The target is the ribonuclease P protein component from Micrococcaceae.

Target sequence: MLPKPHRLTASQDFSAVMRRGAKAGTSTVVAAVLISRPAAAGERWDASTVSWRCGFIVSKAVGNAVIRHRTTRRLRHIVADLIDSGTIELPRQARTEIVIRSLAESAQADHAALTADVHSGLRRSLVKAEKAEARAPN

Starting minibinder sequence: QSAEEFQAELDEYDKEAAAILKKLSDGQLERFKAVVKELYDISSEAVFKSLDEARKNGDEALGIFDEELLEELRKIAQ

In silico complex, binder last:
């Protein structure tokens, strides 16, 4: 389960991640990742602000509303487990915003296949996002 | 300002993309597949098959388009 503080909910945040984030995909999902760091050296993140948030877009291609809601629940669980277990390591001293988009084949993928795809998409999009952040001069 | 509002924008992108895809030549479609591969770091043939089928059948339920990818499709179709 993805706790509410880790949920990305505002449409402008979804748009920002999809527009500016690094993307990587599989047959079942596309992951987009946007990494943000404090504007000034030595700034600290507010203690009440989580270091990462994740949102989900489950397209109509996945199925009807029941199937889409189930797919969202599956993806929430998978992302939470990958991060909580340390299988996906997020950058330290940064904010990481994630959008996972499900594709039509996600509804038919079993748990192991969907987990592997989410892991692959997240890992590759994080690598790309870290490279893009390192190249952003001041 | 919700996930549903953003989803509605993506649905509109899918509709426009489907219309453009139907009109592409074989060469234009192959160039677009290369763009998808570069932008999404994708190696999945299932995604490329869905683009082939959208071109043939006009299916609107693609699920991959955002503003950036649609703009690249528009450029190819010009």

Every structure described here, and every gain or loss in binding, is a computational prediction rather than a measurement.

## Design 1: binder positions 40, 46 and 64

With glutamate in place of Tyr40, lysine in place of Ala46 and leucine in place of Ile64, the binder's predicted hold on the target is far weaker. The variant has no reliable pose, so only the old contacts can be read. Tyr40, in the binder's second helix, lies against the target's Lys23 and Val30 and forms a backbone-to-backbone hydrogen bond with its Gly25. Ala46 only grazes the target, while Ile64, in a loop, meets the target's Arg101 and Leu103. This design alone cannot separate the three changes, and the starting sequence remains the running best.

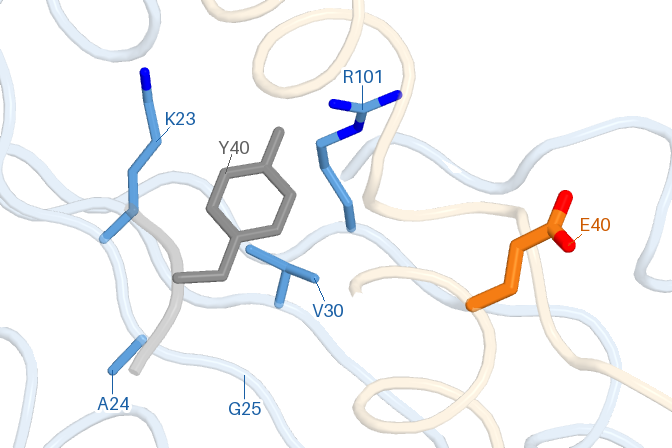
Glutamate in place of Tyr40, overlaid on the earlier pose near the target's Lys23, Gly25 and Val30, with the old side chain gray, the new one orange and target residues blue. These views use one predicted model apiece and draw its polar contacts as dashes; the text counts only contacts that most of the models share.

## Design 2: binder position 40

Benchmarked against the running best, the variant with only glutamate in place of Tyr40 ranks far lower for predicted binding. Again no dependable pose emerges, so this one change is enough to unsettle the modelled complex. An aromatic ring offers a broad surface to the target's Val30 and the aliphatic stem of its Lys23. Glutamate probably cannot replace that surface, even with positive charges nearby. Tyr40 stays.

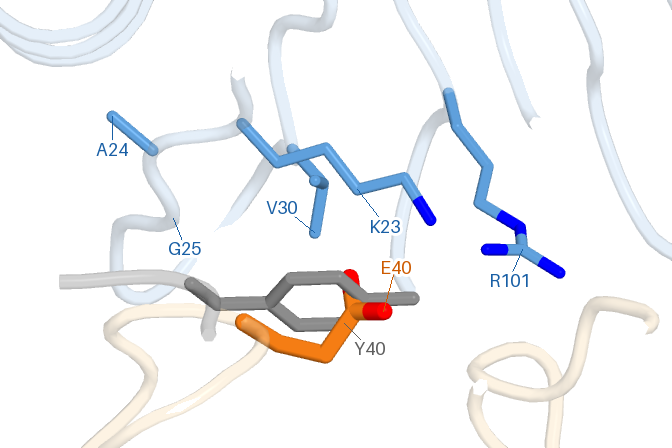
Glutamate in place of Tyr40, with the target's Lys23, Gly25, Val30 and Arg101.

## Design 3: binder positions 40 and 64

In terms of predicted binding, glutamate in place of Tyr40 with leucine in place of Ile64 is a large step backward from the running best. The binder cannot be placed with confidence. Since the glutamate does this by itself, the result says little about the leucine except that it offers no rescue. Neither change is kept.

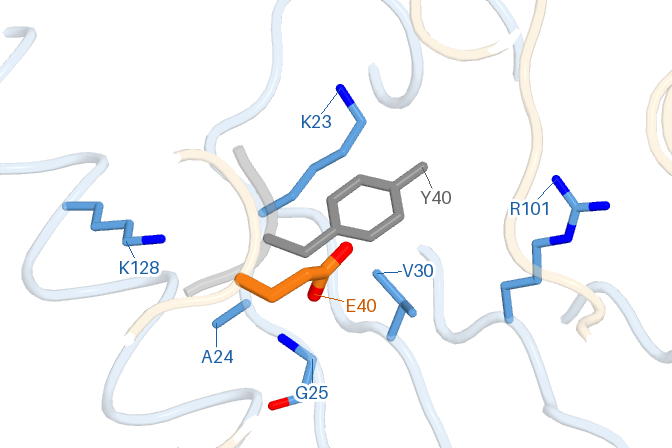
Glutamate in place of Tyr40, with the target's Lys23, Val30, Arg101 and Lys128.

## Design 4: binder positions 40 and 42

The predicted outcome of glutamate in place of Tyr40 and methionine in place of Ile42 is a large loss of binding. The binder's Ile42 sits in the loop after the second helix and rests on the target's Gly25, the residue that Tyr40 hydrogen-bonds to. The variant's pose is too uncertain to show what methionine does there, and the glutamate likely masks its effect. The running best is unchanged.

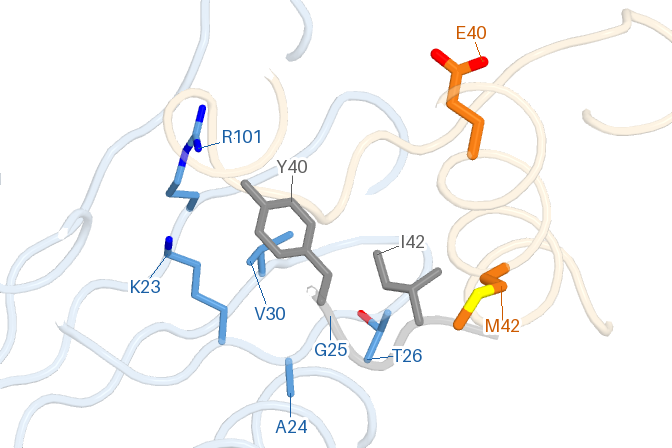
Glutamate in place of Tyr40 and methionine in place of Ile42, overlaid on the earlier pose near the target's Lys23, Gly25, Thr26 and Val30.

## Design 5: binder positions 40, 63 and 64

The variant with aspartate in place of Tyr40, aspartate in place of Gly63 and glutamine in place of Ile64 is predicted to bind the target far worse. It too lacks a trustworthy pose. Aspartate is shorter than glutamate and plausibly no better a substitute for the ring. The other changes fall in a binder loop whose backbone hydrogen-bonds to the target's Arg101, and they remove glycine's flexibility and a hydrophobic contact with the target's Leu103. Any of these could contribute, and all are dropped.

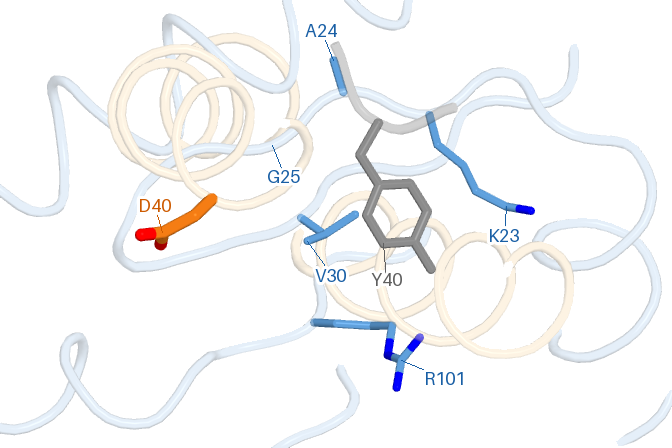
Aspartate in place of Tyr40, overlaid on the earlier pose near the target's Lys23, Gly25, Val30 and Arg101.

## Design 6: binder position 64

With only leucine in place of Ile64, the binder's predicted hold on the target is stronger. The backbone hydrogen bond to the target's Arg101 persists, while the packing against its Leu103 drops out, so the contacts do not explain the gain. Leucine has the same size but branches farther from the backbone, which may suit the loop's shape better. This design becomes the running best.

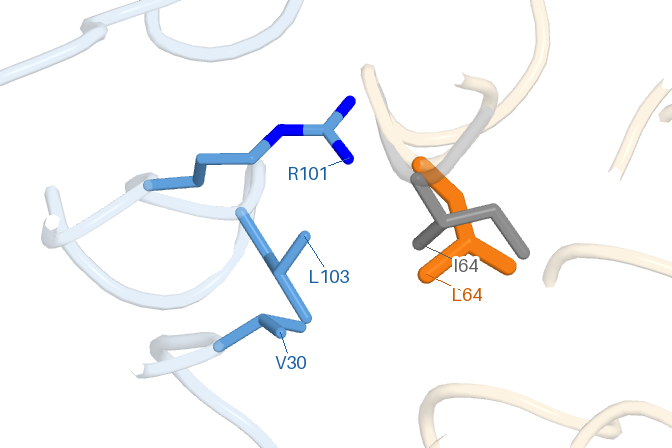
Leucine in place of Ile64, with the target's Val30, Arg101 and Leu103.

## Design 7: binder positions 3 and 65

Against the running best, the variant with tryptophan in place of Ala3 and leucine in place of Phe65 ranks lower for predicted binding. In the binder's first helix, tryptophan meets the target's Phe14 as alanine does, gaining no new partner for its bulk. Leu65 keeps the backbone hydrogen bond to the target's Arg101, and the binder's Leu64 picks up contact with the target's Leu103. These contacts give no clear cause for the decline. Both changes are set aside.

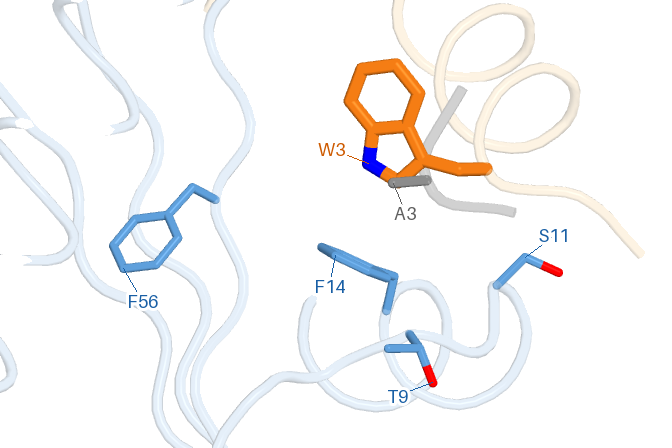
Tryptophan in place of Ala3, with the target's Thr9, Ser11, Phe14 and Phe56.

## Design 8: binder position 42

In terms of predicted binding, methionine in place of Ile42 is an improvement over the running best. Isoleucine lies against the target's Gly25, whereas methionine also reaches its Thr26. Glycine leaves the target's backbone exposed, and a long, flexible side chain may be well suited to lying along it. Met42 joins Leu64 in the running best. Both first appeared beside Glu40, which evidently hid their value.

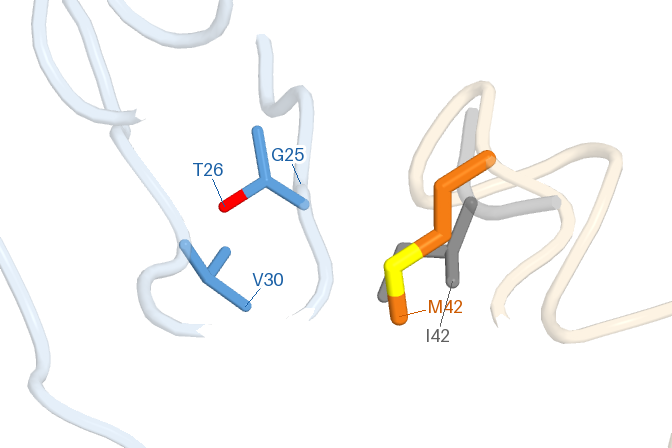
Methionine in place of Ile42, with the target's Gly25, Thr26 and Val30.

## Design 9: binder positions 1 and 42

The predicted outcome of leucine in place of Gln1 and tyrosine in place of Met42 is a large loss of binding. At the binder's N-terminus, leucine keeps the contact with the target's Ser11 and adds a backbone hydrogen bond to it. Tyrosine touches the target's Gly25 and Thr26, just as methionine does. The contacts leave the loss unexplained. A rigid ring may fit less well at 42, but neither change is tested alone, and neither is kept.

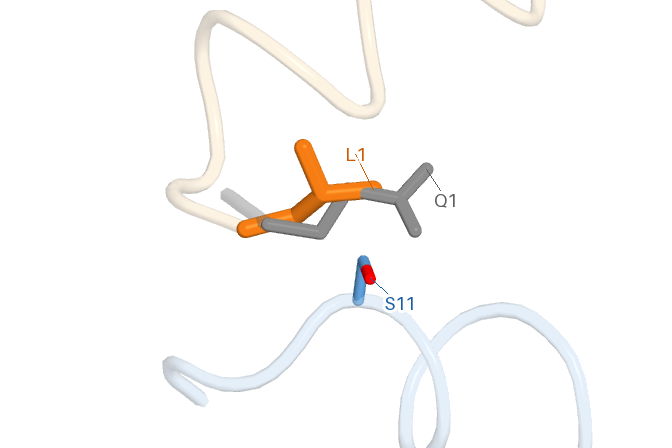
Leucine in place of Gln1, with the target's Ser11.

## Design 10: binder positions 8, 38 and 61

The variant with lysine in place of Ala8, glutamine in place of Glu38 and histidine in place of Ala61 is predicted to bind the target better. Position 8, in the first helix, has no lasting target contact before or after. Position 38, in the second, gives up a marginal one with the target's Lys128. The binder's loop residue Ala61 rests on the target's own Ala61, while histidine only brushes that residue and the neighboring Lys60.

Elsewhere, the binder's Leu10 gains packing against the target's Arg101, and its Asp11 loses a salt bridge to the target's Lys60. The benefit may be indirect and cannot be assigned to one change. All three enter the running best.

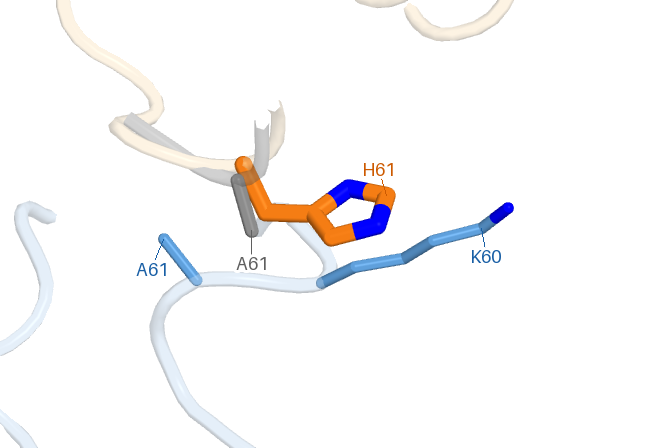
Histidine in place of the binder's Ala61, with the target's Lys60 and Ala61.

## Design 11: binder positions 3, 61 and 64

With glutamate in place of Ala3, alanine in place of His61 and phenylalanine in place of Leu64, the binder's predicted hold on the target is far weaker. Glutamate brings a charge against the target's hydrophobic Phe14, alanine restores the earlier contact with the target's Ala61, and Phe64 keeps the backbone bond to the target's Arg101. The binder's Leu10 loses contact with that arginine, and its Ser44 loses a hydrogen bond to the target's Ser27. Losses at separate sites suggest a shifted fit, with no single cause identifiable here. The running best stands.

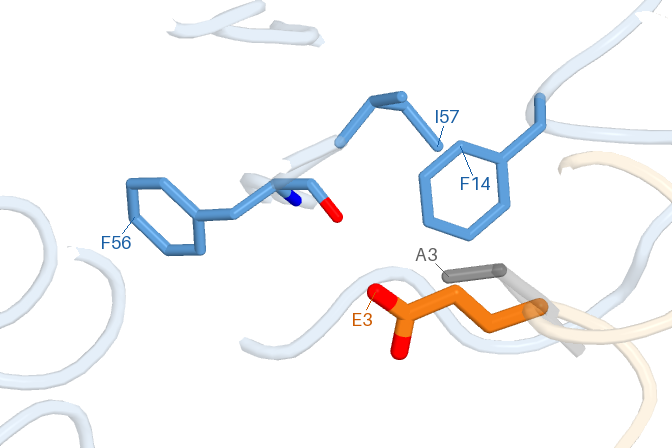
Glutamate in place of Ala3, with the target's Phe14, Phe56 and Ile57.

## Design 12: binder position 65

Compared with the running best, the variant with glutamine in place of Phe65 ranks lower for predicted binding. The backbone hydrogen bond from this position to the target's Arg101 disappears, and glutamine only skims the target's Met18, Ile57, Ser59 and Arg101. The binder's Leu10 and Leu64 also lose their links to Arg101, and its Asp66 leaves the target's Met18. New contacts from the binder's Phe6 to Ser11 and Tyr40 to Arg101 do not compensate. The phenyl ring may brace the loop, which would also fit the decline in the design carrying Leu65. Phe65 stays.

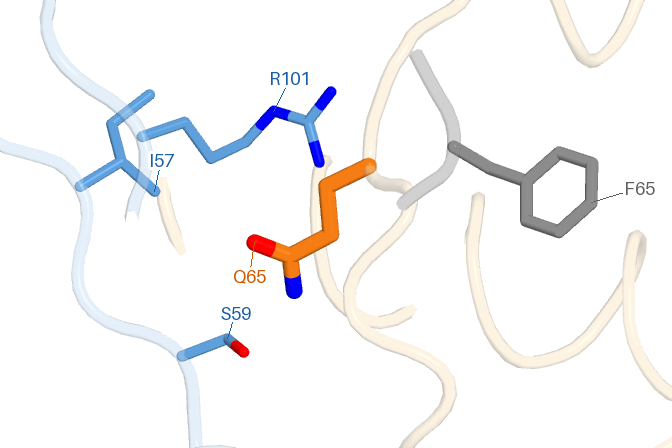
Glutamine in place of Phe65, with the target's Ile57, Ser59 and Arg101.

## Design 13: binder positions 3, 6 and 42

In terms of predicted binding, tryptophan in place of Ala3, tyrosine in place of Phe6 and valine in place of Met42 together are a large step backward. Trp3 still meets the target's Phe14. Tyr6 retains the target's Phe14, Ser15 and Met18 and adds Ile57, while Val42 still touches its Gly25 and Thr26. No partner is lost, so the cause is unclear. Crowding at 3, a hydroxyl on a largely hydrophobic patch and a shorter chain at 42 are all candidates. None is carried forward.

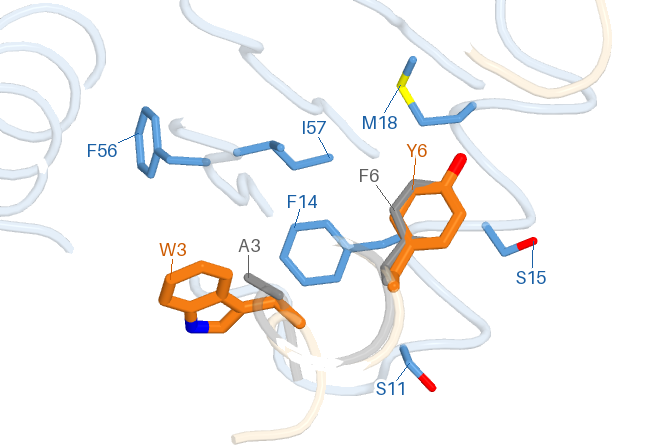
Tyrosine in place of Phe6 and tryptophan in place of Ala3, with the target's Phe14, Ser15, Met18 and Ile57.

## Design 14: binder position 64

The predicted outcome of phenylalanine in place of Leu64, on its own, is a large loss of binding. The backbone bond to the target's Arg101 survives, but the binder's Ser44 loses its hydrogen bond to the target's Ser27, and its Asp66 loses contact with the target's Met18. The ring may be too bulky for a site that accepts leucine or isoleucine, displacing other parts of the binder. This change could by itself account for design 11, where the same serine bond breaks. Leu64 stays.

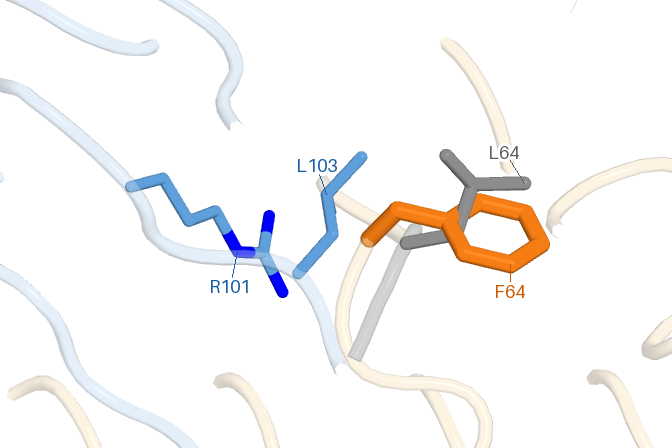
Phenylalanine in place of Leu64, with the target's Arg101 and Leu103.

## Design 15: binder positions 3 and 10

The variant with isoleucine in place of Ala3 and phenylalanine in place of Leu10 is predicted to bind the target better. Both lie in the binder's first helix. Ile3 extends beyond the target's Phe14 to its Thr9 and Ala10, and Phe10 adds the target's Met18 to the existing contacts with Ile57 and Arg101.

Along the same end of the binder, Gln1 gains a hydrogen bond to the target's Ser11, Gln7 gains one to the backbone of the target's Phe56, and Phe6 trades the target's Met18 for Ser11. The binder's Phe65 loses its backbone bond to Arg101. Fuller hydrophobic packing probably seats the helix better, though the credit belongs to the pair. Both changes enter the running best.

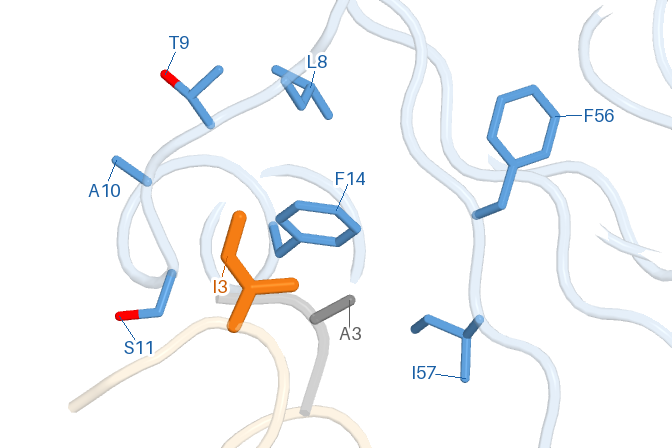
Isoleucine in place of Ala3, with the target's Thr9, Ala10 and Phe14.

## Design 16: binder positions 3, 7 and 40

With aspartate in place of Ile3, leucine in place of Gln7 and phenylalanine in place of Tyr40, the binder's predicted hold on the target is far weaker. Aspartate makes only glancing contact with the target's Thr9 and Phe14. Leucine lies against the target's Ile57 but cannot make glutamine's hydrogen bond to Phe56. Phe40 preserves the contacts with the target's Lys23, Gly25 and Val30, yet lacks the hydroxyl through which tyrosine bonds to Arg101 in the running best. The binder's Phe6 gains contact with the target's Ile57, but each change removes an interaction, and their shares are unknown. None is kept.

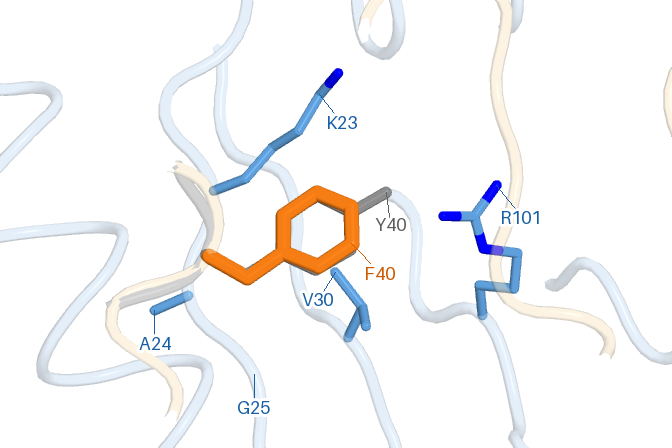
Phenylalanine in place of Tyr40, with the target's Lys23, Gly25, Val30 and Arg101.

## The final design and what the target favors

Design 15 is the best overall, with a confidently modelled interface and far better predicted binding than the start. It carries Ile3, Lys8, Phe10, Gln38, Met42, His61 and Leu64.

Final sequence: QSIEEFQKEFDEYDKEAAAILKKLSDGQLERFKAVVKQLYDMSSEAVFKSLDEARKNGDEHLGLFDEELLEELRKIAQ

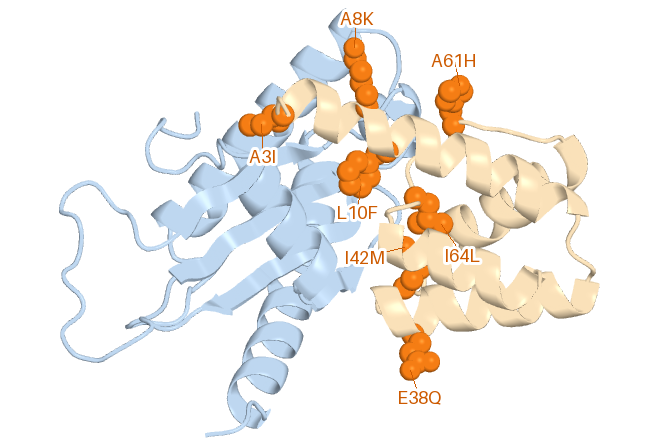
The final complex, with the target pale blue, the binder pale orange and side chains that differ from the start as orange spheres.

The predictions favor tyrosine at binder position 40, with its ring on the target's Lys23 and Val30, its backbone paired with Gly25 and its hydroxyl at Arg101. They favor flexible methionine at 42, along the target's Gly25 and Thr26. In the later loop they favor leucine at 64, beside the target's Arg101 and Leu103, and phenylalanine at 65. These preferences each have support from a single-change comparison.

On the first helix, the predictions favor hydrophobic Ile3, Phe6 and Phe10 over the target's Phe14, Met18 and Ile57, with Gln7 bonding to the target's backbone. That evidence comes only from combined changes, as does the case for Lys8, Gln38 and His61. The final model also pairs the binder's Asp41 with the target's Arg124, Asp66 with Lys23 and Arg101, and Glu68 with Lys23, although these acidic positions are never varied.

The clearest things to avoid are an acid at 40, despite the basic residues around it, phenylalanine at 64 and glutamine at 65. Tryptophan or an acid at 3, and tyrosine or valine at 42, appear only in designs predicted to bind worse, but always alongside other changes.